Tuning a nanobody against a DUF596 domain-containing protein

The target is a DUF596 domain-containing protein, or possibly a single domain of it: MVTDAEYKMVVEHAKTQALDGLWAYIAPEMLPSKRVISEDFSFKERKRLFFWFLEKLLTEGKLRLAKHGKFLEGTINEQLQSFYSVFPKTEEELIEQFWFFDEACPGGAVWVLEDGSLEWT

The binding site combines a helical surface, rich in aromatic and acidic side chains, with neighbouring strands, loops and the target's C-terminus.

The starting binder is a 119-residue nanobody (VHH): EVQLVESGGGLVQPGGSLRLSCAASGFTISDYIMSWVRQAPGKGLEWIGRIDSDGGTNYNPSLKSLVTISRDNSKNTLYLQMNSLRAEDTATYYCARLGHGTIGEKIIWGQGTTVTVSS

Predicted starting complex, target first:
């Protein structure tokens, strides 16, 4: 999907931010390996990469998802599927990334820091 | 009642500066992420930037040299400072309250204030 260097760069910029920050840094400017292809860098491509980053962060234990002040239940795959099923289909429906804060979004970011402390967004 | 009221818009000459205000009532702005967005005539919404509850700011990269977001917690007011204005900065400017993503609160919008950049 992306190089190890690109993964680390995006994650370092997105760390401790809400998920809109992760979405924002998944962009051609931060992903040189995608820049040649990204003249057509579409909402669909960004969405695919966003879910790839999200799955990887959850699997590595660097991130958890929570809503209404409670961690989401279920397996990582179940959480990702519930997220994907309601994710906006167009960039306009994302409302300039405000959707990540809306009631319709199933989960917000809780970052698991290296000292084990949690950063709720 | 929760409200956001923008003010400070108007006619400004190219190269000029303008400070917009967003007065909040019914909640404390420092408890939320606050954001500015604009919409040029006939165009979609464009995100300008945000100020997080801890005071940290993030900006649209294409605008970050032109704008500064700040707040005055004692007046419960959000500000947008715009410099070196150009005709393409003509737009209606909105402030918005974003909740925390881990909570899921309703997004609150202001009514907008119009800035026209023209000779």
């Amino acid at each position: 999907m992306v190089t190890d260097a690109e993964y680390k760069m995006v994650v370092e910029h997105a760390k401790t931010q809400a998920l809109d920050g992760l979405w924002a840094y998944i962009a051609p400017e931060m992903l040189p390996s995608k820049r040649v292809i990204s003249e057509d860098f579409s909402f669909k491509e960004r969405k695919r990469l966003f879910f790839w980053f999200l799955e990887k962060l959850l699997t590595e234990g660097k991130l958890r998802l929570a809503k209404h002040g409670k961690f989401l239940e279920g397996t990582i795959n179940e959480q990702l599927q519930s997220f994907y099923s309601v994710f906006p289909k167009t960039e306009e429906e994302l409302i300039e990334q405000f959707w990540f804060f809306d009631e319709a979004c199933p989960g917000g970011a809780v970052w698991v820091l290296e000292d084990g402390s949690l950063e709720w967004t | 009642e929760v409200q956001l009221v923008e003010s400070g818009g108007g006619l400004v000459q190219p190269g000029g500066s303008l400070r917009l205000s967003c007065a909040a009532s019914g909640f404390t702005i420092s408890d939320y992420i606050m954001s500015w967005v604009r919409q040029a005539p006939g165009k979609g919404l464009e995100w300008i930037g945000r100020i997080d509850s801890d005071g940290g700011t993030n900006y649209n990269p294409s605008l970050k040299s032109l704008v500064t977001i700040s707040r005055d917690n004692s007046k419960n007011t959000l500000y947008l400072q715009m410099n070196s204005l150009r005709a393409e900065d003509t737009a209606t400017y909105y402030c918005a309250r974003l909740g925390h993503g881990t909570i899921g609160e309703k997004i609150i919008w202001g009514q907008g204030t119009t800035v026209t950049v023209s000779s």

Numbering runs sequentially along each chain, with no antibody scheme applied, and all mutations are in the binder. Every structure and binding effect here comes from computation rather than measurement.

At the start, binder Ser35, Val37, Ala96, Leu98, Ile107 and Trp109 surround target Phe98. In CDR2, Arg50 forms a salt bridge with target Asp20 and a hydrogen bond with target Gln17, while CDR3 reaches the target's Lys67 to Gly69 loop and terminal Thr121.

1. The p.His100Asp + p.Thr102Gly variant is predicted to leave the nanobody far less able to bind. In CDR3, His100 lies against target Thr121, while Thr102 nestles among target Ala66, Gly108 and Trp120 and makes backbone hydrogen bonds to target His68, Gly69 and Thr121. The variant has no reliable pose. Glycine probably empties that niche and loosens the loop, though the aspartate may also contribute.

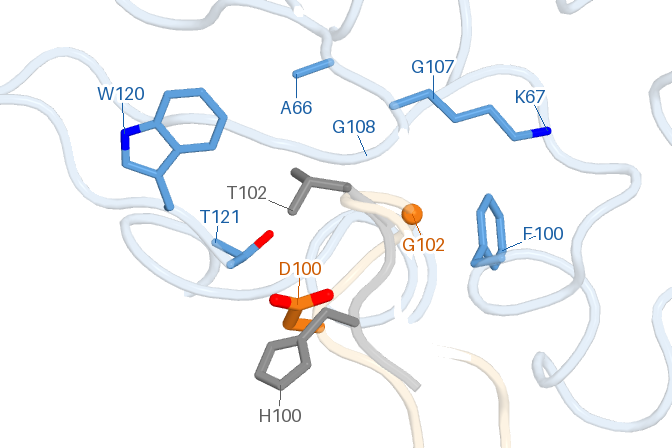
Binder p.His100Asp + p.Thr102Gly, with old side chains in gray, new in orange, and target residues including Ala66, Trp120 and Thr121 in blue. Only one of the repeated predictions is pictured each time, with dashes for its possible hydrogen bonds; some don't hold up in repeat predictions, and the text doesn't count them.

2. Adding p.Ile107Val should make binding tighter in the model, and it is carried forward. This CDR3 residue touches target Phe98 before and after. In the framework, Leu45 gains contact with target Ile95 and Glu96, and Trp47 with target Ala24. Trimming one carbon may let the framework settle closer to the helices.

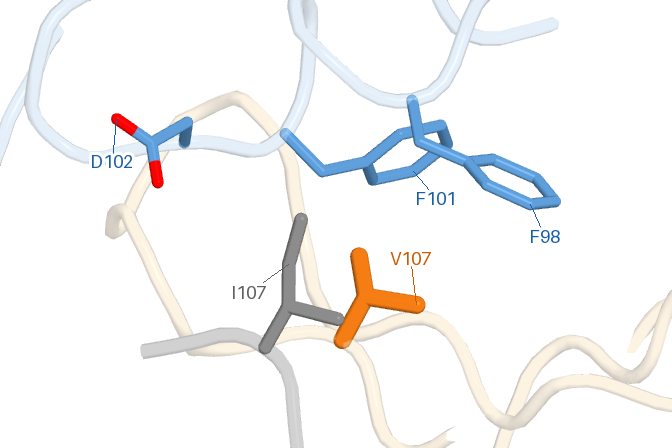
Binder p.Ile107Val beside target Phe98, Phe101 and Asp102.

3. The p.Thr102Gly + p.Glu105Asn variant is expected to bind much less tightly than the best design so far. Beforehand, binder Thr102 fills its niche and Glu105, also in CDR3, pairs its backbone with that of target Phe101. No dependable pose remains. Losing the threonine is the suspect shared with step 1, but neither step isolates it.

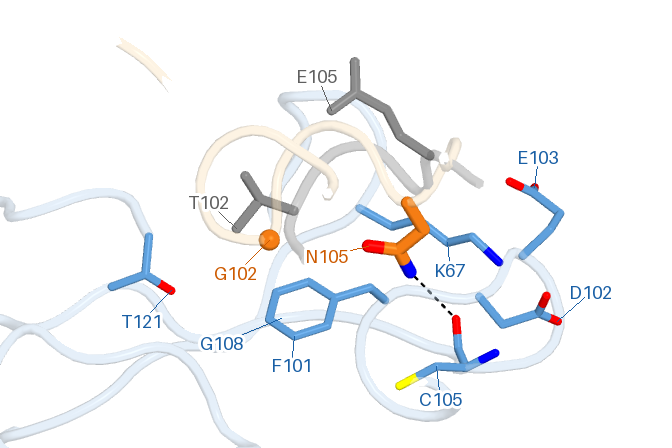
Binder p.Thr102Gly + p.Glu105Asn near target Phe101, Gly108 and Thr121.

4. The p.Gly101Ser + p.Gly104Lys variant is predicted to be better able to bind, and both CDR3 mutations are kept. Binder Gly101 has a backbone hydrogen bond to target Lys67; serine instead touches target Phe101 and hydrogen-bonds to target Thr121 through backbone and side chain. Where Gly104 only grazes the surface, lysine lies along target residues including Lys67, Asp102 and Glu103, bonding to the backbone of target Phe100 and Gly107. Either change could explain the gain.

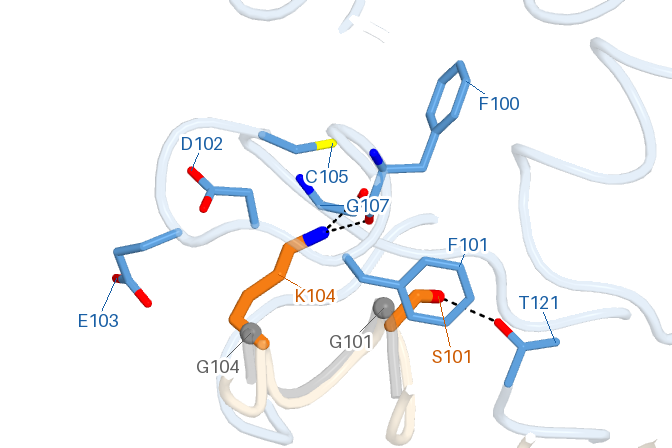
Binder p.Gly101Ser + p.Gly104Lys with target Phe101, Asp102, Glu103 and Thr121.

5. Adding p.Leu98Tyr + p.Lys104His is expected to make binding far weaker. Binder Leu98, early in CDR3, rests against target Phe98 and Phe101, and binder Lys104 reaches the target backbone. The variant cannot be placed with confidence. Rigid rings may fit these spaces poorly, but there are no new contacts to confirm that.

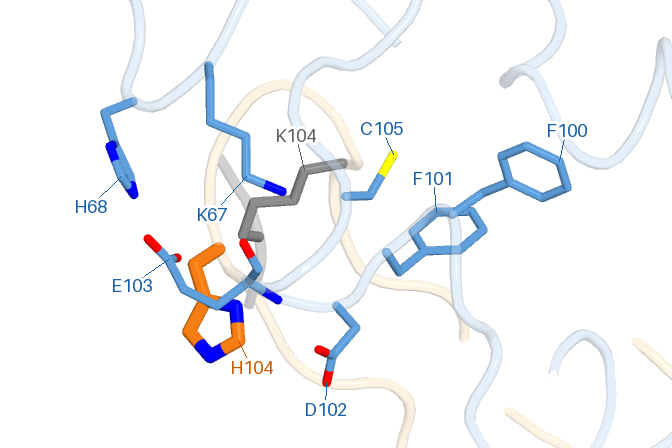
Binder p.Lys104His among target Lys67, His68, Asp102 and Glu103.

6. The p.Ser101His + p.Lys104Asn variant is modelled as binding much less tightly than the best design so far. It replaces both side chains that add hydrogen bonds in step 4, and no trustworthy pose results. Histidine may be too bulky beside target Thr121, and asparagine lacks lysine's reach and charge.

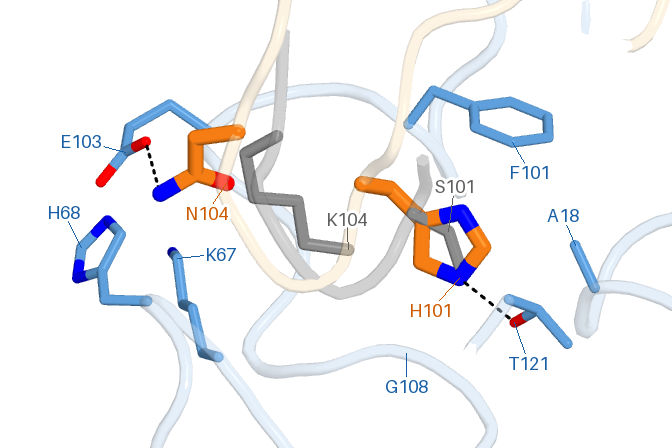
Binder p.Ser101His + p.Lys104Asn near target Lys67, Phe101 and Thr121.

7. On its own, p.Leu98Tyr is predicted to leave the nanobody less able to bind. Tyrosine keeps leucine's contacts with target Phe98 and Phe101 and adds a hydrogen bond to target Asp20. However, binder Ser35, Val37 and Trp109 lose contact with target Phe98, Ile95 and Glu96, respectively. The larger ring seems to prop the framework away, costing more than the new bond returns.

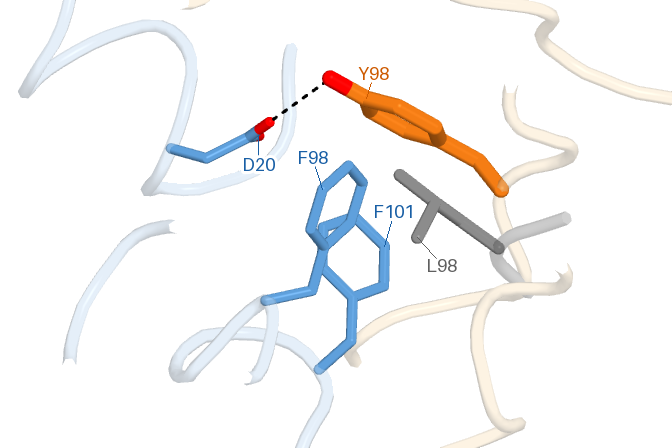
Binder p.Leu98Tyr with target Asp20, Phe98 and Phe101.

8. Adding p.Ile29Phe + p.His100Lys should tighten predicted binding, and both are carried forward. Position 29 in CDR1 has no consistent target contact either way. Binder Lys100 keeps histidine's contact with target Thr121 and adds a hydrogen bond to the backbone of target Trp120. That bond is the likelier explanation, although Phe29 could act indirectly by shaping CDR1.

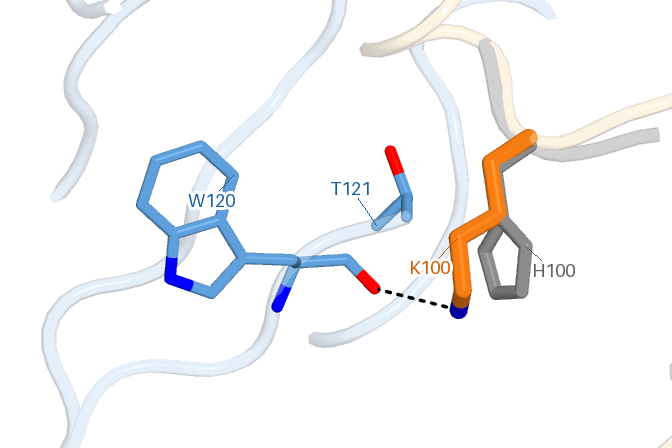
Binder p.His100Lys beside target Trp120 and Thr121.

9. The p.Arg50Phe + p.Thr102Met variant is computed to bind far less tightly than the best design so far, with no convincing pose. Phenylalanine cannot reproduce binder Arg50's salt bridge to target Asp20 or its hydrogen bond to target Gln17. Methionine may also be too long for the threonine's niche, so the blame cannot be divided.

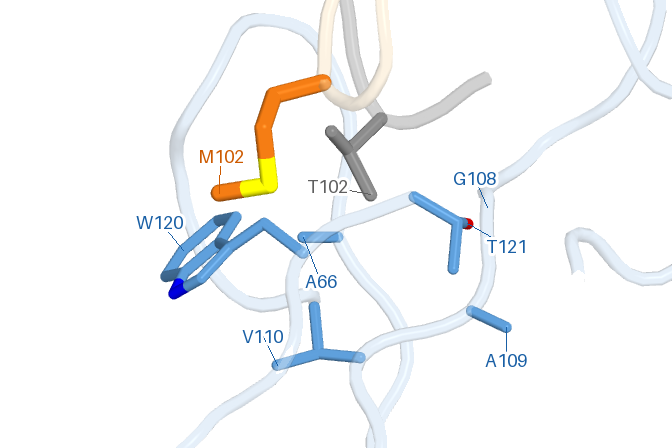
Binder p.Thr102Met, with the variant superimposed on the earlier pose, near target Ala66, Gly108 and Trp120.

10. The p.Asn58Met + p.Lys104Gly variant is predicted to be better able to bind and becomes the best design so far. In CDR2, Asn58 only skims the target, whereas methionine settles against target Gln17, Asp20 and Gly21. Restoring Gly104 gives up lysine's broad contacts, while binder Ser101 gains a backbone hydrogen bond to target Lys67. Methionine may outweigh the loss, or glycine may relax the loop. Either way, the well-connected lysine is dispensable here.

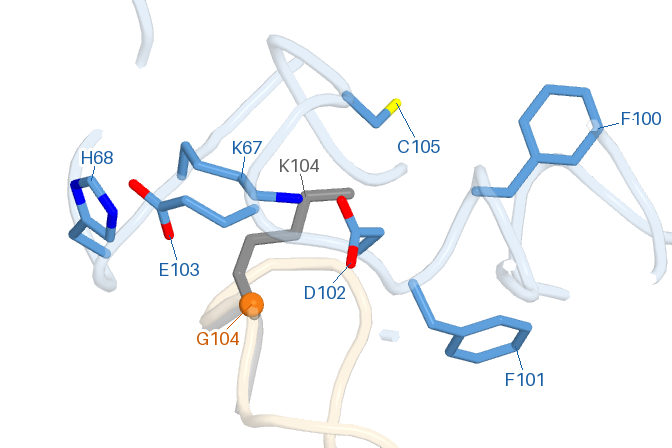
Binder p.Lys104Gly with target Lys67, Phe101, Asp102 and Glu103.

11. Adding p.Ser101Gly + p.Val107Ile, both returns to starting residues, is expected to make binding much weaker. Glycine loses serine's contact with target Phe101 and its side-chain bond to target Thr121. Isoleucine still touches target Phe98, but binder Leu45 lets go of target Glu92 and Ile95. This fits the idea from step 2 that valine helps seat the framework.

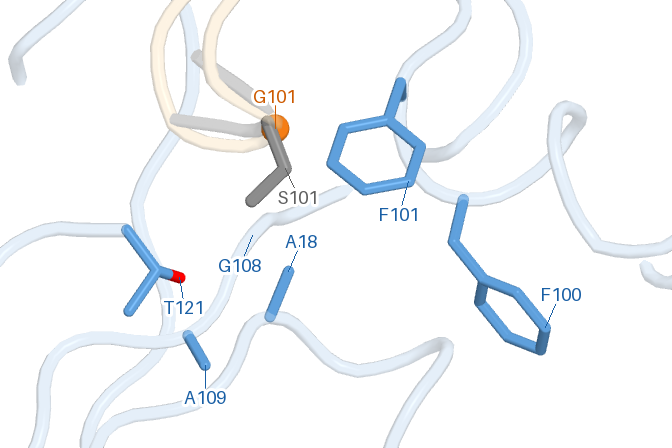
Binder p.Ser101Gly near target Phe101, Gly108 and Thr121.

12. The p.Ser101Leu + p.Thr102Gln variant is predicted to bind far less tightly than the best design so far. Leucine shifts toward target Lys67, Cys105 and Gly107, abandoning serine's bonds to target Thr121. Glutamine reaches target Ala109 and Val110 but loses target Ala66 and the backbone pairing with Thr121. Binder Leu45 also loses contacts, suggesting that larger residues here disturb the overall fit.

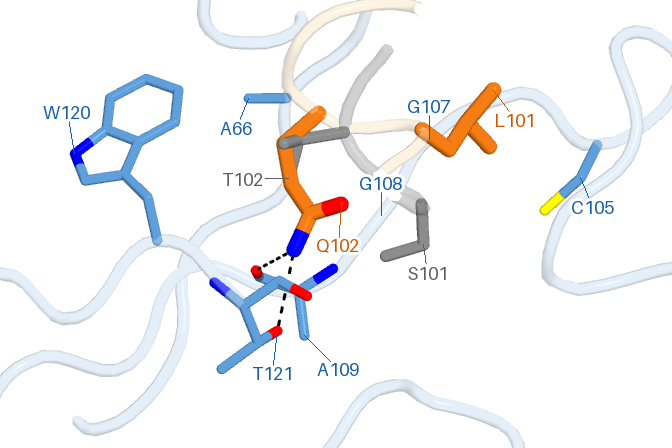
Binder p.Ser101Leu + p.Thr102Gln with target Cys105, Ala109, Trp120 and Thr121.

13. The p.Met58Asn + p.Leu98Phe variant is expected to leave the nanobody much less able to bind, and its pose is uncertain. It removes the methionine resting on target Gln17, Asp20 and Gly21 and puts a ring where leucine meets target Phe98 and Phe101. Crowding like that proposed in step 7 is plausible.

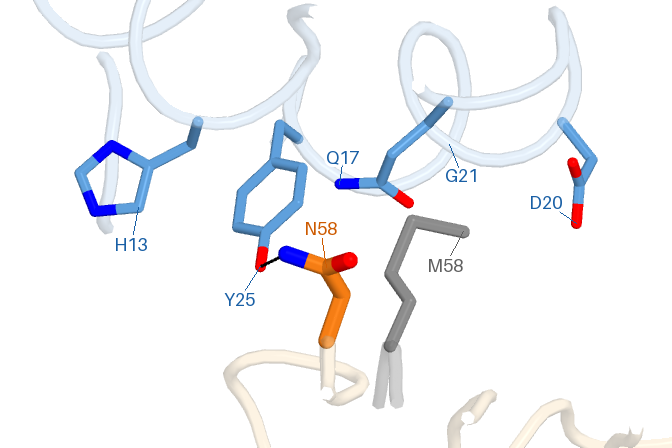
Binder p.Met58Asn beside target Gln17, Asp20 and Gly21.

14. Adding p.Ile103Asn + p.Gly104His should make modelled binding far weaker. In CDR3, Ile103 pairs its backbone with target His68, while asparagine hardly reaches it. Histidine makes fuller contact than glycine with target Lys67, Asp102 and Glu103, but binder Ser101 loses its bond to that lysine. Backbone alignment along this target loop may matter more than added side-chain contact.

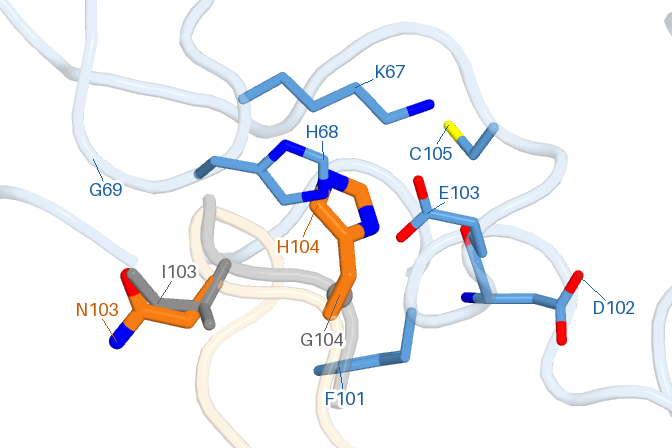
Binder p.Ile103Asn + p.Gly104His near target Lys67, His68, Asp102 and Glu103.

15. The p.Thr102Leu + p.Ile103Leu variant is computed to bind much less tightly than the best design so far. Binder Leu102 occupies the threonine's niche but loses the hydrogen bonds to target Gly69 and Thr121, and binder Leu103 loses the bond to target His68. Contacts elsewhere are both gained and lost. Hydrophobic filling apparently cannot replace this polar network.

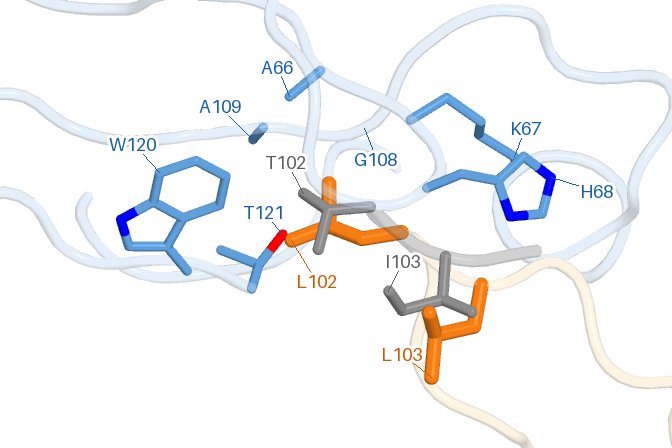
Binder p.Thr102Leu + p.Ile103Leu with target Ala66, His68, Trp120 and Thr121.

16. The p.Ser101Trp + p.Thr102Phe variant is predicted to be far less able to bind. Tryptophan leans on target Lys67 and Phe101, and phenylalanine on target His68, but the hydrogen bonds from both positions disappear. Binder Lys100 also loses target Thr121. The rings are probably too large to let CDR3 sit deeply.

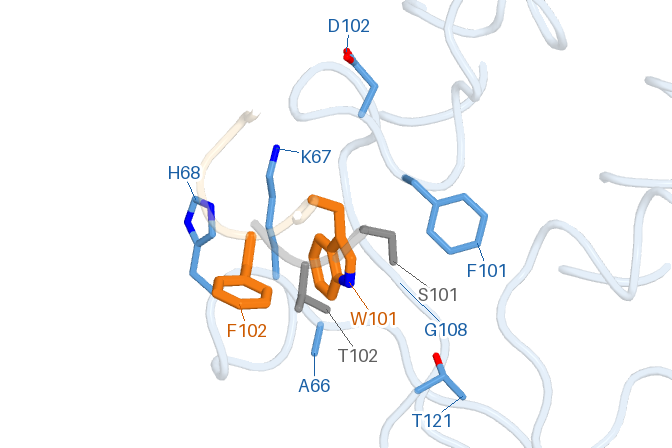
Binder p.Ser101Trp + p.Thr102Phe, with the old binder superimposed on the new pose, near target Lys67, His68 and Phe101.

17. Adding p.Arg50Leu + p.Ala96Leu is expected to make binding much weaker, and no reliable pose emerges. Leucine cannot supply arginine's polar links to target Gln17 and Asp20. At the base of CDR3, Ala96 already touches target Phe98, so a larger residue may crowd that ring.

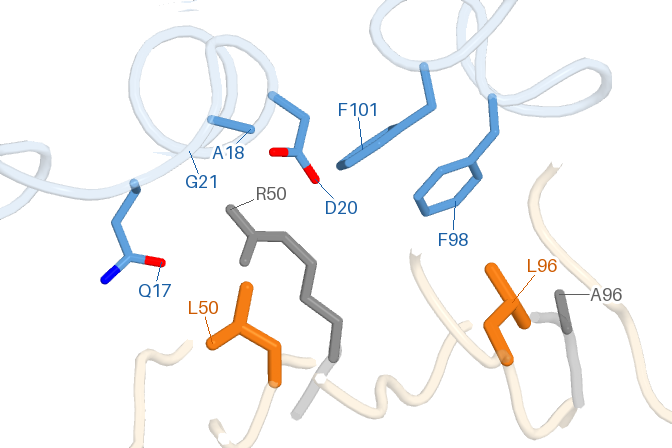
Binder p.Arg50Leu + p.Ala96Leu with target Gln17, Asp20 and Phe98.

18. The p.Met58Trp variant is predicted to bind far less tightly than the best design so far. Tryptophan keeps methionine's partners and adds target Ala24 and Tyr25, yet binder Leu45 loses its hold on target Glu92 and Ile95. As a single mutation, it carries the blame, perhaps because its bulk tilts the framework away.

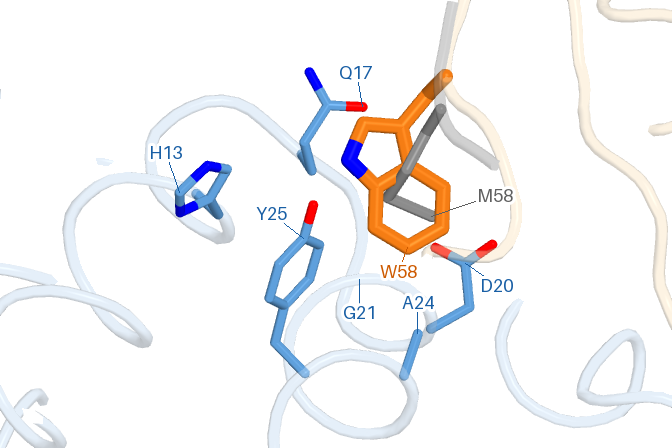
Binder p.Met58Trp beside target Gln17, Asp20, Ala24 and Tyr25.

19. The p.Arg50Phe + p.Thr102Val variant is expected to leave the nanobody much less able to bind, with no credible pose. Valine matches threonine's shape but lacks the hydroxyl that bonds to the backbone of target Thr121. Since the salt bridge to target Asp20 goes too, the hydroxyl's own value remains unknown.

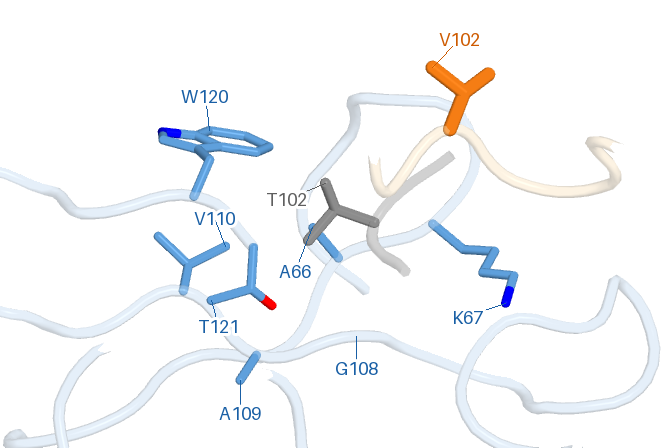
Binder p.Thr102Val, with the variant superimposed on the earlier pose, near target Ala66, Trp120 and Thr121.

The best design overall comes from step 10. It carries p.Ile29Phe + p.Asn58Met + p.His100Lys + p.Gly101Ser + p.Ile107Val, has a confidently modelled interface, and is predicted to bind far better than the starting nanobody.

Final sequence: EVQLVESGGGLVQPGGSLRLSCAASGFTFSDYIMSWVRQAPGKGLEWIGRIDSDGGTMYNPSLKSLVTISRDNSKNTLYLQMNSLRAEDTATYYCARLGKSTIGEKVIWGQGTTVTVSS

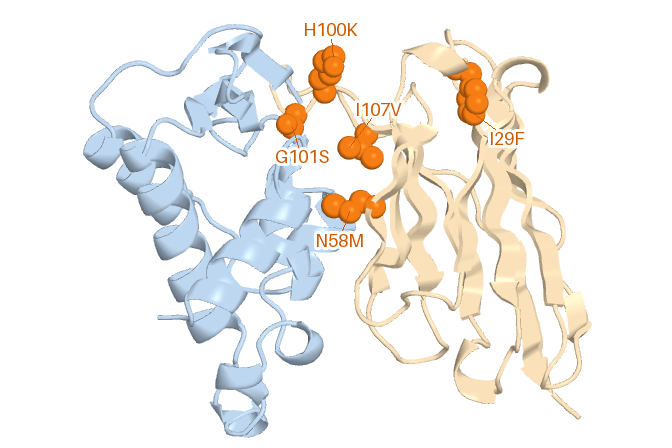
The whole final complex, with the target in pale blue, the binder in pale orange and side chains that differ from the start as orange spheres.

So what does this target want? The predictions favor a snug, mostly hydrophobic cradle for target Phe98, built from binder Ser35, Val37, Ala96, Leu98, Val107 and Trp109. Modest size helps: single mutations favor valine over isoleucine at 107 and leucine over tyrosine at 98. Facing target Gln17 and Asp20, the favored binder residues are a positively charged Arg50 and a flexible Met58.

In CDR3, the predictions favor Lys100 near the target's C-terminus, small hydroxyl-bearing residues at 101 and 102, and Ile103 with its backbone paired to target His68. Both glycine and lysine appear at binder position 104 in improved designs. These preferences, like that for Arg50, come from paired mutations and are individually less certain.

The predictions argue against aromatic rings at binder positions 58 and 98, bulk at 101, and replacing Arg50 or Thr102. Judge any new contact by what happens across the whole interface, because several poorer variants gain locally while losing CDR3 backbone bonds or framework contact with target Glu92 and Ile95.